The binder covers a patch of a DUF2158 domain-containing protein from Actinomycetes, where a glycine-rich turn joins two strands beside several hydrophobic side chains. All structures and binding effects here are computed and would need testing in the laboratory.

Target: MAIERGDVLKATTAGGGTIELRALGAPMQGRDFPVVWVCTEAEWRRSQAVGDEADGLPWPLDAVQELATA

Starting antibody Fv: VH: QVQLVQSGGGLVQPGGSLRVSCAASGFTFNDYIMDWVRQAPGKGFEWVGRSKDKANNFTTEYAASVRGRFTISRHTSEDLLYLELNTVKTEDTAVYFCARMNYEEGEYYIIDIGFDIWGQGTMVTVSS VL: DIQMTQSPSSVSASVGDRVIITCRASQGIFHVLAWYQQKPGRAPRLLIYDASTLYSGVPSRFSGRGSGTEFTLTINSLQPEDFATYYCQQLFLLPLTFGGGTKVEIK

A model of the two together, with the target as the first chain:
Amino acid sequence: MAIERGDVLKATTAGGGTIELRALGAPMQGRDFPVVWVCTEAEWRRSQAVGDEADGLPWPLDAVQELATA
Amino acid sequence: QVQLVQSGGGLVQPGGSLRVSCAASGFTFNDYIMDWVRQAPGKGFEWVGRSKDKANNFTTEYAASVRGRFTISRHTSEDLLYLELNTVKTEDTAVYFCARMNYEEGEYYIIDIGFDIWGQGTMVTVSS
Amino acid sequence: DIQMTQSPSSVSASVGDRVIITCRASQGIFHVLAWYQQKPGRAPRLLIYDASTLYSGVPSRFSGRGSGTEFTLTINSLQPEDFATYYCQQLFLLPLTFGGGTKVEIK
């Protein structure tokens, strides 16, 4: 999976639902499993407008999928 | 008339074993993630574990506090959910609830609903 | 693990009062939060899901707000049947975790 910074991802929550996230970088090895750092669309837009780093969190790589380009 | 009816429970000595059962009716049981949640007397809730749905091959996940000691399983044709408590400790004393995890399908996204149906609860007391 | 912190732990109120309960997550959980009501000796009842959506059959005096890390449940005109303990729950990451509860008592 070729995830890059700024990509829009469809993530599966622990409840079984889905949410839309922005990738903050390429996947990397986390402490227990591979992760991708992500943030909300709102935080992405805020960080892009201000020019600082987005506040994000690590998300399990096996719980994301790229959105089809629509 | 969607419901979850629990049975089993009772008193067990430390190190012992016990099974709690949860019978589902009124919905397509195998299409739902089913969870166990417990509530110690006078306290809040602790998630125990889950059986995923048929689309996820009914795989299970557990809280760290019970992993290796408790087993969650289904009888998929009888719509029964089980929680087997093994090597129990006094800290396992609680009311155990089964609950259905639900979600709402939207056009592009699935919205988390949470536990929309709960069993009535089953008391498990671990005491010498 | 995501810690869910509720405040206040209890509130004394009268019928007709507006009651506001706050839930804080130790990290962002987007809108992936539910609110439950529990009366003694009973199973919890779902009130609000997705932070702000009213579950079917729940009176409109209940409402939810928030996203990210800060969430509120509001009861706009407390009724006798609303005296209970209320819990928030995140559904974002395993393990699923609940707030410590807020007991709403008769003043």
């Amino acid at each position: 999976m070729a995830i890059e910074r700024g990509d829009v991802l469809k993530a599966t929550t622990a409840g079984g639902g889905t949410i839309e996230l922005r990738a903050l970088g390429a996947p990397m090895q986390g402490r227990d499993f591979p992760v991708v750092w992500v943030c909300t669309e709102a935080e992405w837009r805020r960080s892009q407008a201000v020019g600082d780093e987005a506040d994000g969190l690590p998300w399990p790589l096996d719980a994301v999928q790229e959105l089809a380009t629509a | 008339q969607v419901q979850l009816v629990q049975s089993g429970g009772g008193l067990v000595q430390p190190g012992g074993s016990l099974r709690v059962s949860c019978a589902a009716s009124g919905f397509t049981f195998n299409d739902y993630i089913m969870d166990w949640v417990r509530q110690a007397p006078g306290k809040g809730f602790e998630w125990v574990g889950r059986s995923k749905d048929k689309a996820n091959n009914f795989t299970t996940e557990y809280a760290a506090s019970v992993r290796g000691r408790f087993t969650i399983s289904r009888h998929t044709s009888e719509d029964l959910l089980y929680l087997e408590l093994n090597t129990v400790k006094t800290e396992d004393t609680a009311v155990y609830f089964c609950a259905r995890m639900n979600y709402e399908e939207g056009e592009y996204y699935i919205i988390d609903i949470g536990f929309d149906i709960w069993g009535q609860g089953t008391m498990v007391t671990v005491s010498s | 693990d995501i810690q869910m912190t509720q405040s206040p732990s209890s509130v004394s109120a009268s019928v007709g009062d507006r009651v506001i309960i706050t839930c804080r997550a130790s990290q962002g959980i987007f809108h992936v939060l539910a609110w439950y009501q529990q009366k003694p000796g009973r199973a919890p009842r779902l009130l609000i899901y997705d932070a702000s959506t009213l579950y079917s059959g729940v009176p409109s005096r209940f409402s939810g707000r928030g996203s990210g890390t800060e969430f509120t449940l509001t009861i706009n005109s407390l009724q006798p049947e609303d005296f209970a303990t209320y819990y928030c729950q995140q559904l974002f990451l395993l393990p699923l975790t609940f707030g410590g509860g807020t007991k709403v008592e008769i003043k």

Numbering runs sequentially along each chain. Binder residues are marked VH or VL, and unmarked ones are the target's. Each variant is compared with its parent, the best design so far.

## Variant 1: VH 112, VL 92

The changes are D to W at position 112 in CDR-H3 and F to P at position 92 in CDR-L3. The starting design has no reliable placement on the target, so its contacts are unknown. According to the prediction, the pair makes the binder worse at holding the target. Placement stays uncertain, leaving no structural explanation.

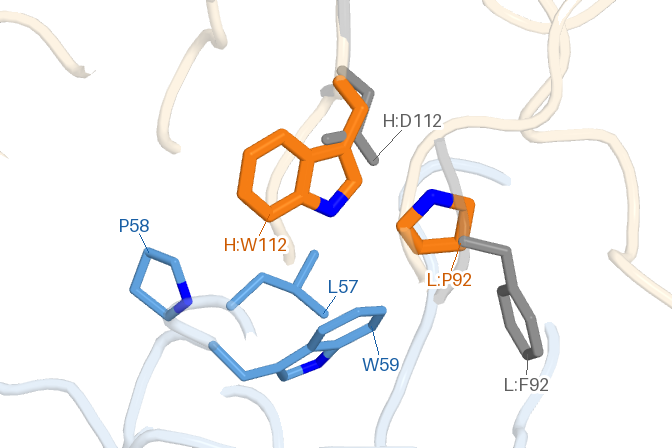
VH D to W at 112 and VL F to P at 92 near L57, P58 and W59, with the parent overlaid on the variant's pose (old side chains gray, new orange, target blue). Only one of the repeated predictions is pictured each time, with dashes for its possible hydrogen bonds; the description keeps to bonds found in a majority of the models.

## Variant 2: VH 112, VL 94

VH takes D to L at position 112, and VL takes L to M at position 94. Neither old residue has known contacts. Honestly, the predicted result looks like a step backward, again without a trustworthy pose.

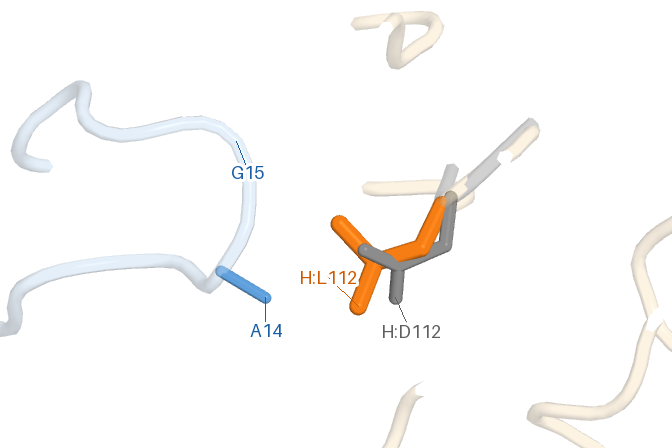
VH D to L at 112 near A14 and G15, with the parent overlaid on the variant's pose.

## Variant 3: VH 50

R to I at position 50 removes a positive charge, with no known partner, from CDR-H2. Modelled with the target, this variant seems a weaker binder. Its pose is unresolved, though losing arginine's hydrogen-bond donors might matter.

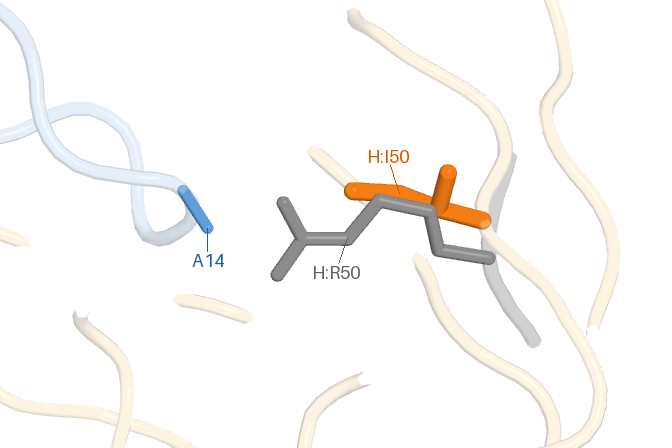
VH R to I at 50, beside A14.

## Variant 4: VH 50, VL 30

R to I at position 50 of VH returns with F to Y at position 30 of VL, still without known contacts. By the model's reckoning, this variant binds more weakly than the parent. No clear pose emerges, and the VH change alone could account for the loss.

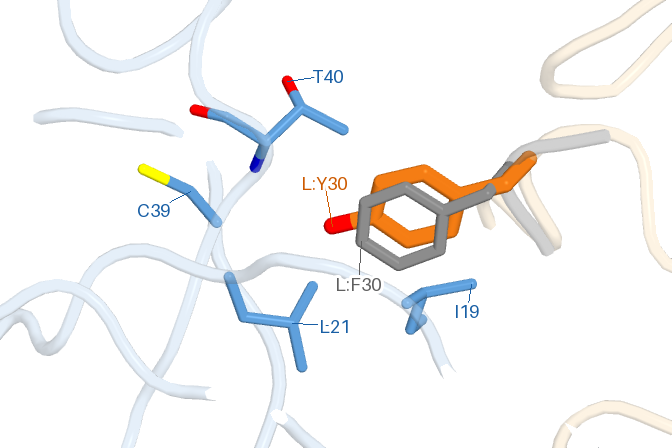
VL F to Y at 30, near I19, L21 and T40.

## Variant 5: VH 101, VL 93

The changes are M to I at position 101 of VH and L to M at position 93 of VL, neither with established contacts. Together they reinforce the predicted interaction, and this variant becomes the parent.

A credible pose appears, with VH I101 against G15 and VL M93 against L57 and W59. Flexible methionine may adapt well to that hydrophobic pair, but either change could be responsible.

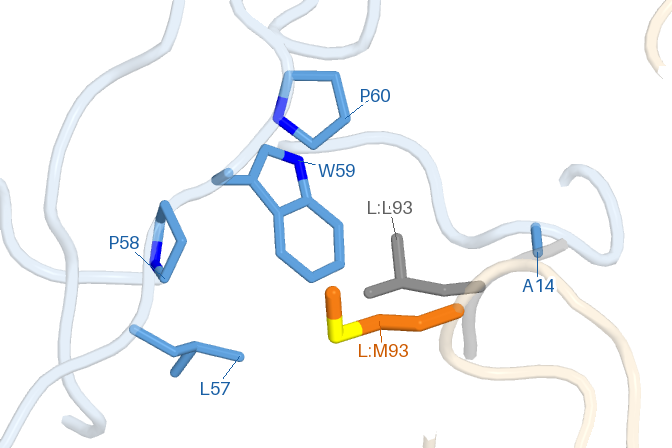
VL L to M at 93, near L57 and W59.

## Variant 6: VL 92

F to I at position 92 replaces a ring resting on I19 and W59, in a residue whose backbone hydrogen-bonds to that of A14. The prediction leaves the binder no better or worse at holding the target, so the parent stays.

Isoleucine keeps the backbone bond and W59 but loses I19, while VH Y103 settles against G16. The ring appears dispensable here, perhaps because the backbone does much of the work.

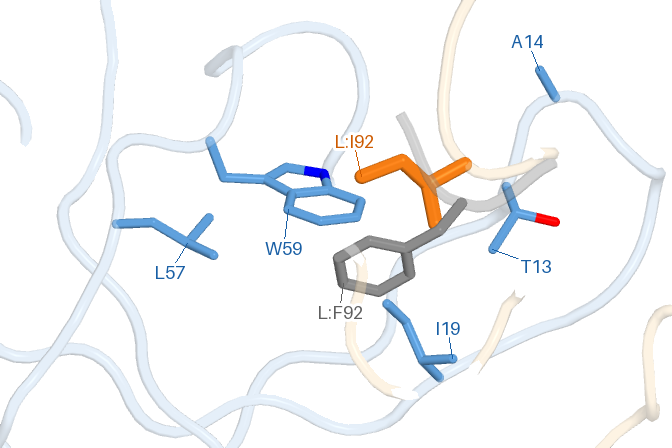
VL F to I at 92, near A14, I19 and W59.

## Variant 7: VH 112, VL 93

D to Q at position 112 of VH accompanies M to I at position 93 of VL. The aspartate touches G15 and hydrogen-bonds to T13 and the backbone of G16 and G17, while the methionine lies on L57 and W59. In the model, this looks like a setback.

The pose becomes uncertain. Longer glutamine may crowd the turn, or branched isoleucine may fit less well than methionine.

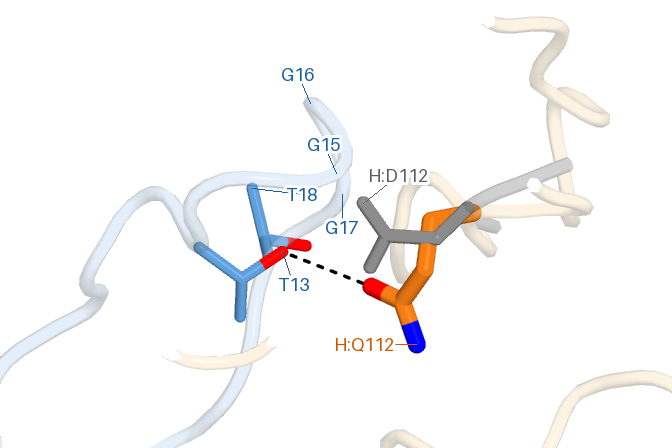
VH D to Q at 112, beside T13 and G15 to G17.

## Variant 8: VH 103 and 112

The changes are Y to L at position 103, where tyrosine only grazes G15 and G16, and D to G at position 112, where aspartate hydrogen-bonds to the turn. The modelled complex suggests a stronger binder, and both changes carry forward.

VH L103 now rests on G16, while VH G112 just brushes G15 and G17. Better packing, or no longer having to strip water from a charged group, may outweigh the lost hydrogen bonds. The two effects cannot be separated.

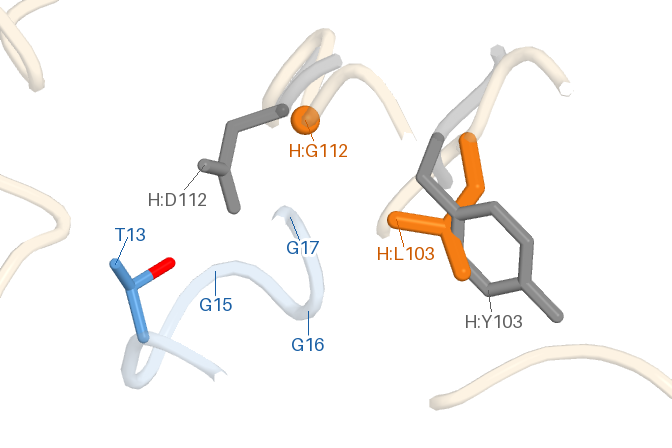
VH Y to L at 103 and D to G at 112, around G15, G16 and G17.

## Variant 9: VL 32

V to W at position 32 enlarges a CDR-L1 residue that sits against T13. The model reckons this variant a far weaker binder than the parent. No dependable pose remains, probably because tryptophan overfills a space suited to valine.

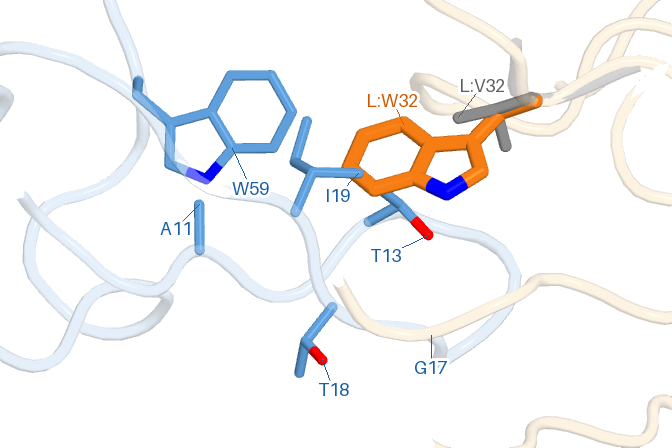
VL V to W at 32 near T13, with the variant overlaid on the parent's pose.

## Variant 10: VH 110, VL 94

I to P at position 110 of VH comes with L to G at position 94 of VL. The isoleucine touches G17 and hydrogen-bonds through its backbone to T18, and the leucine covers A14. These changes severely undermine the predicted interaction.

The binder loses its defined placement. Proline lacks a backbone NH for strand-like pairing, and glycine has no side chain to cover A14, so either could be costly.

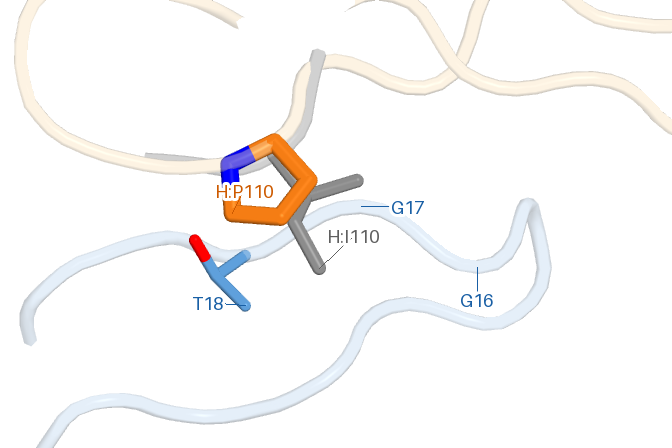
VH I to P at 110, beside G17 and T18.

## Variant 11: VL 94

L to F at position 94 alters the side chain covering A14. According to the prediction, the binder holds the target far less well. The pose is no longer reliable, suggesting that a rigid ring fits poorly against the turn.

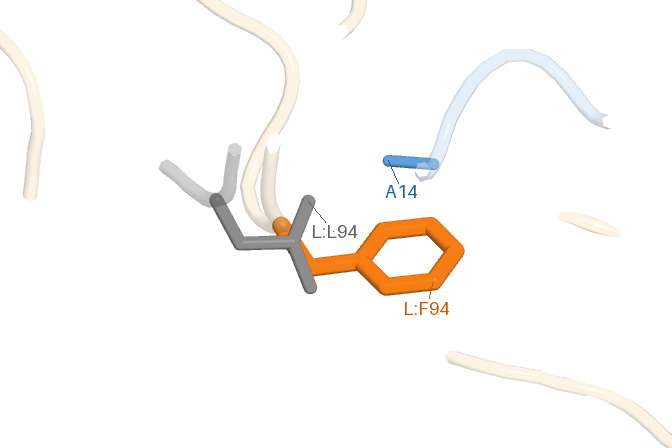
VL L to F at 94, beside A14.

## Variant 12: VH 103

L to D at position 103 puts a charge on the residue lying against G16. Frankly, the computed result looks like a large step backward. The pose dissolves into uncertainty, plausibly because aspartate gives up nonpolar packing and is costly to bury.

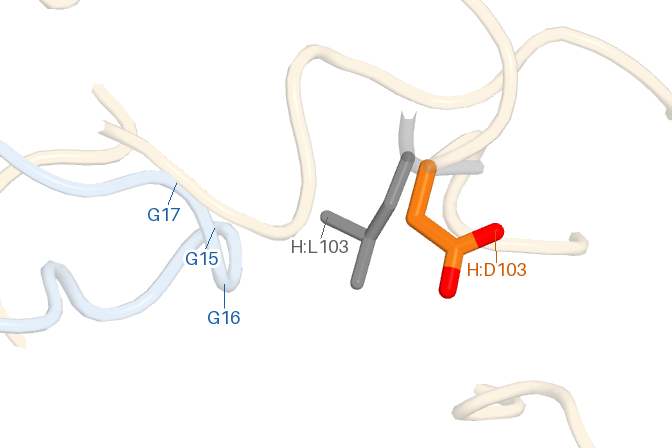
VH L to D at 103 near G16, with the variant overlaid on the parent's pose.

## Variant 13: VL 94

L to I at position 94 keeps the size of the residue on A14 but moves its branch point. In the modelled complex, it seems a weaker binder.

Isoleucine hardly reaches A14, although VL L96 now touches it. Shape evidently matters here as well as hydrophobicity.

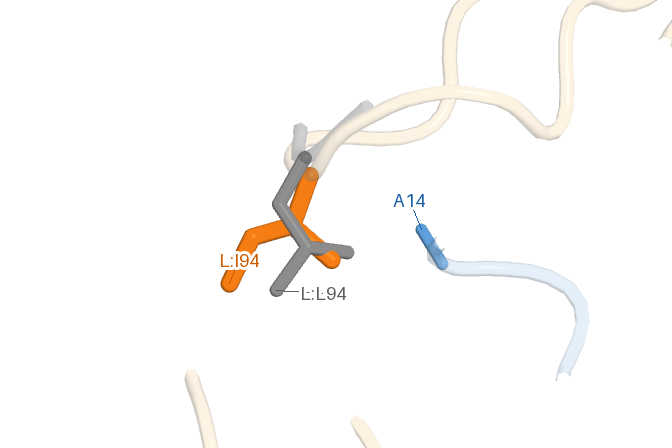
VL L to I at 94, beside A14.

## Variant 14: VL 30

F to E at position 30 replaces a CDR-L1 ring lying on I19, L21 and T40. By the model's reckoning, this variant binds far more strongly and becomes the parent.

Of those partners, glutamate keeps only T40, so the contacts do not explain the gain. Removing the ring might let neighboring residues settle better.

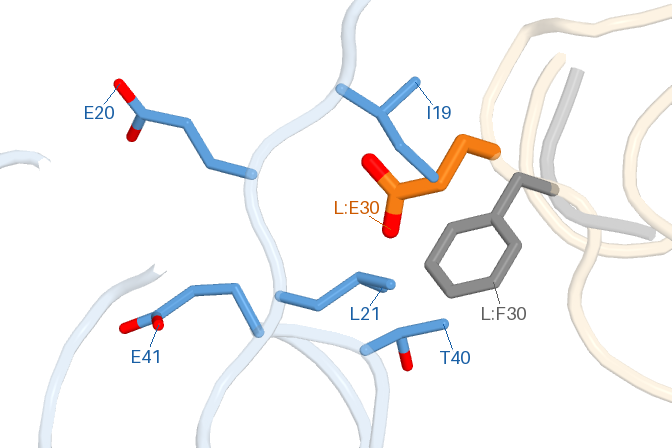
VL F to E at 30, near I19, L21, T40 and E41.

## Variant 15: VH 56, VL 94

N to K at position 56 of VH, which has no lasting target contact, joins L to F at position 94 of VL, which covers A14. The predicted interaction is badly weakened.

The lysine finds no stable partner, and the phenylalanine touches A14, but the pose shifts. The ring is the likelier cause, given its effect alone in variant 11.

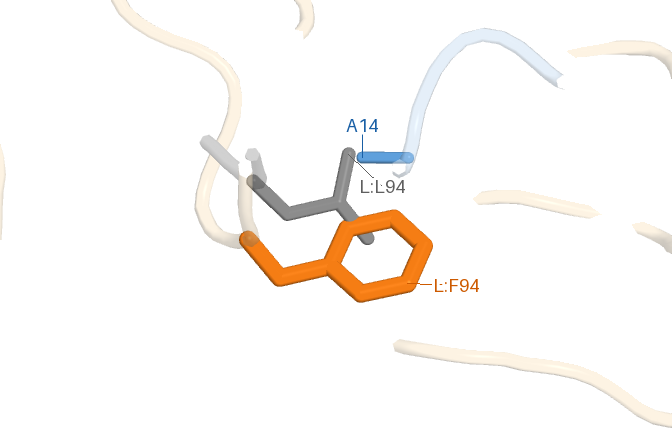
VL L to F at 94, shown with A14.

## Variant 16: VH 52 and 107

The changes are K to R at position 52 and E to P at position 107, neither in consistent contact with the target. The prediction shows about the same hold, and the parent stays.

Neither new residue engages the target, which probably explains the tolerance, although VL M93 regains contact with W59.

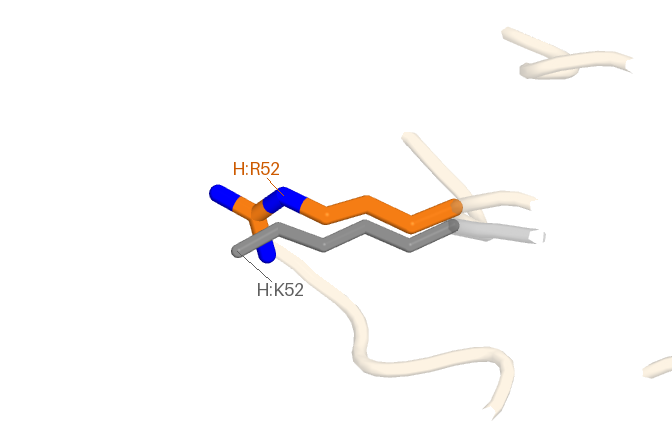
VH K to R at 52, with no target residue close enough to draw.

## What the target wants

The best design is variant 14, which has a well-defined pose and is predicted to bind far better than the start. It carries VH I101, L103 and G112, and VL E30 and M93.

Final design: VH: QVQLVQSGGGLVQPGGSLRVSCAASGFTFNDYIMDWVRQAPGKGFEWVGRSKDKANNFTTEYAASVRGRFTISRHTSEDLLYLELNTVKTEDTAVYFCARINLEEGEYYIIGIGFDIWGQGTMVTVSS VL: DIQMTQSPSSVSASVGDRVIITCRASQGIEHVLAWYQQKPGRAPRLLIYDASTLYSGVPSRFSGRGSGTEFTLTINSLQPEDFATYYCQQLFMLPLTFGGGTKVEIK

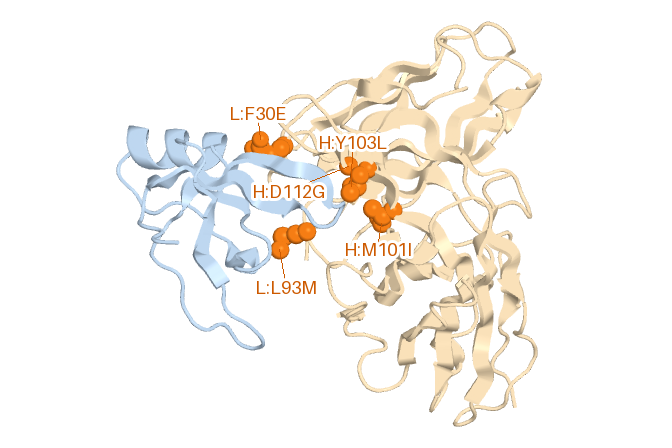
The final complex, with the target pale blue, the binder pale orange and changed side chains as orange spheres.

The predictions favor gripping the target's backbone. VL L91 hydrogen-bonds to A14 and G15, VL F92 and VH R50 to A14, and VH I110 to T18. Alongside, VH Y109 lies on K10 and T18 and hydrogen-bonds to E20.

Around the turn, they favor modest aliphatic side chains: VL V32 on T13, VL L94 on A14 and VH L103 on G16. VL F92 covers I19, L21, L57 and W59, though isoleucine served equally in an earlier parent. VL 30 prefers glutamate to phenylalanine. VH I101, VH G112 and VL M93, which touches L57, are supported only as members of pairs.

The predictions argue against tryptophan at VL 32, phenylalanine or isoleucine at VL 94, aspartate at VH 103 and isoleucine at VH 50. Proline at VH 110 and larger residues at VH 112 are also suspect, though neither was tested alone.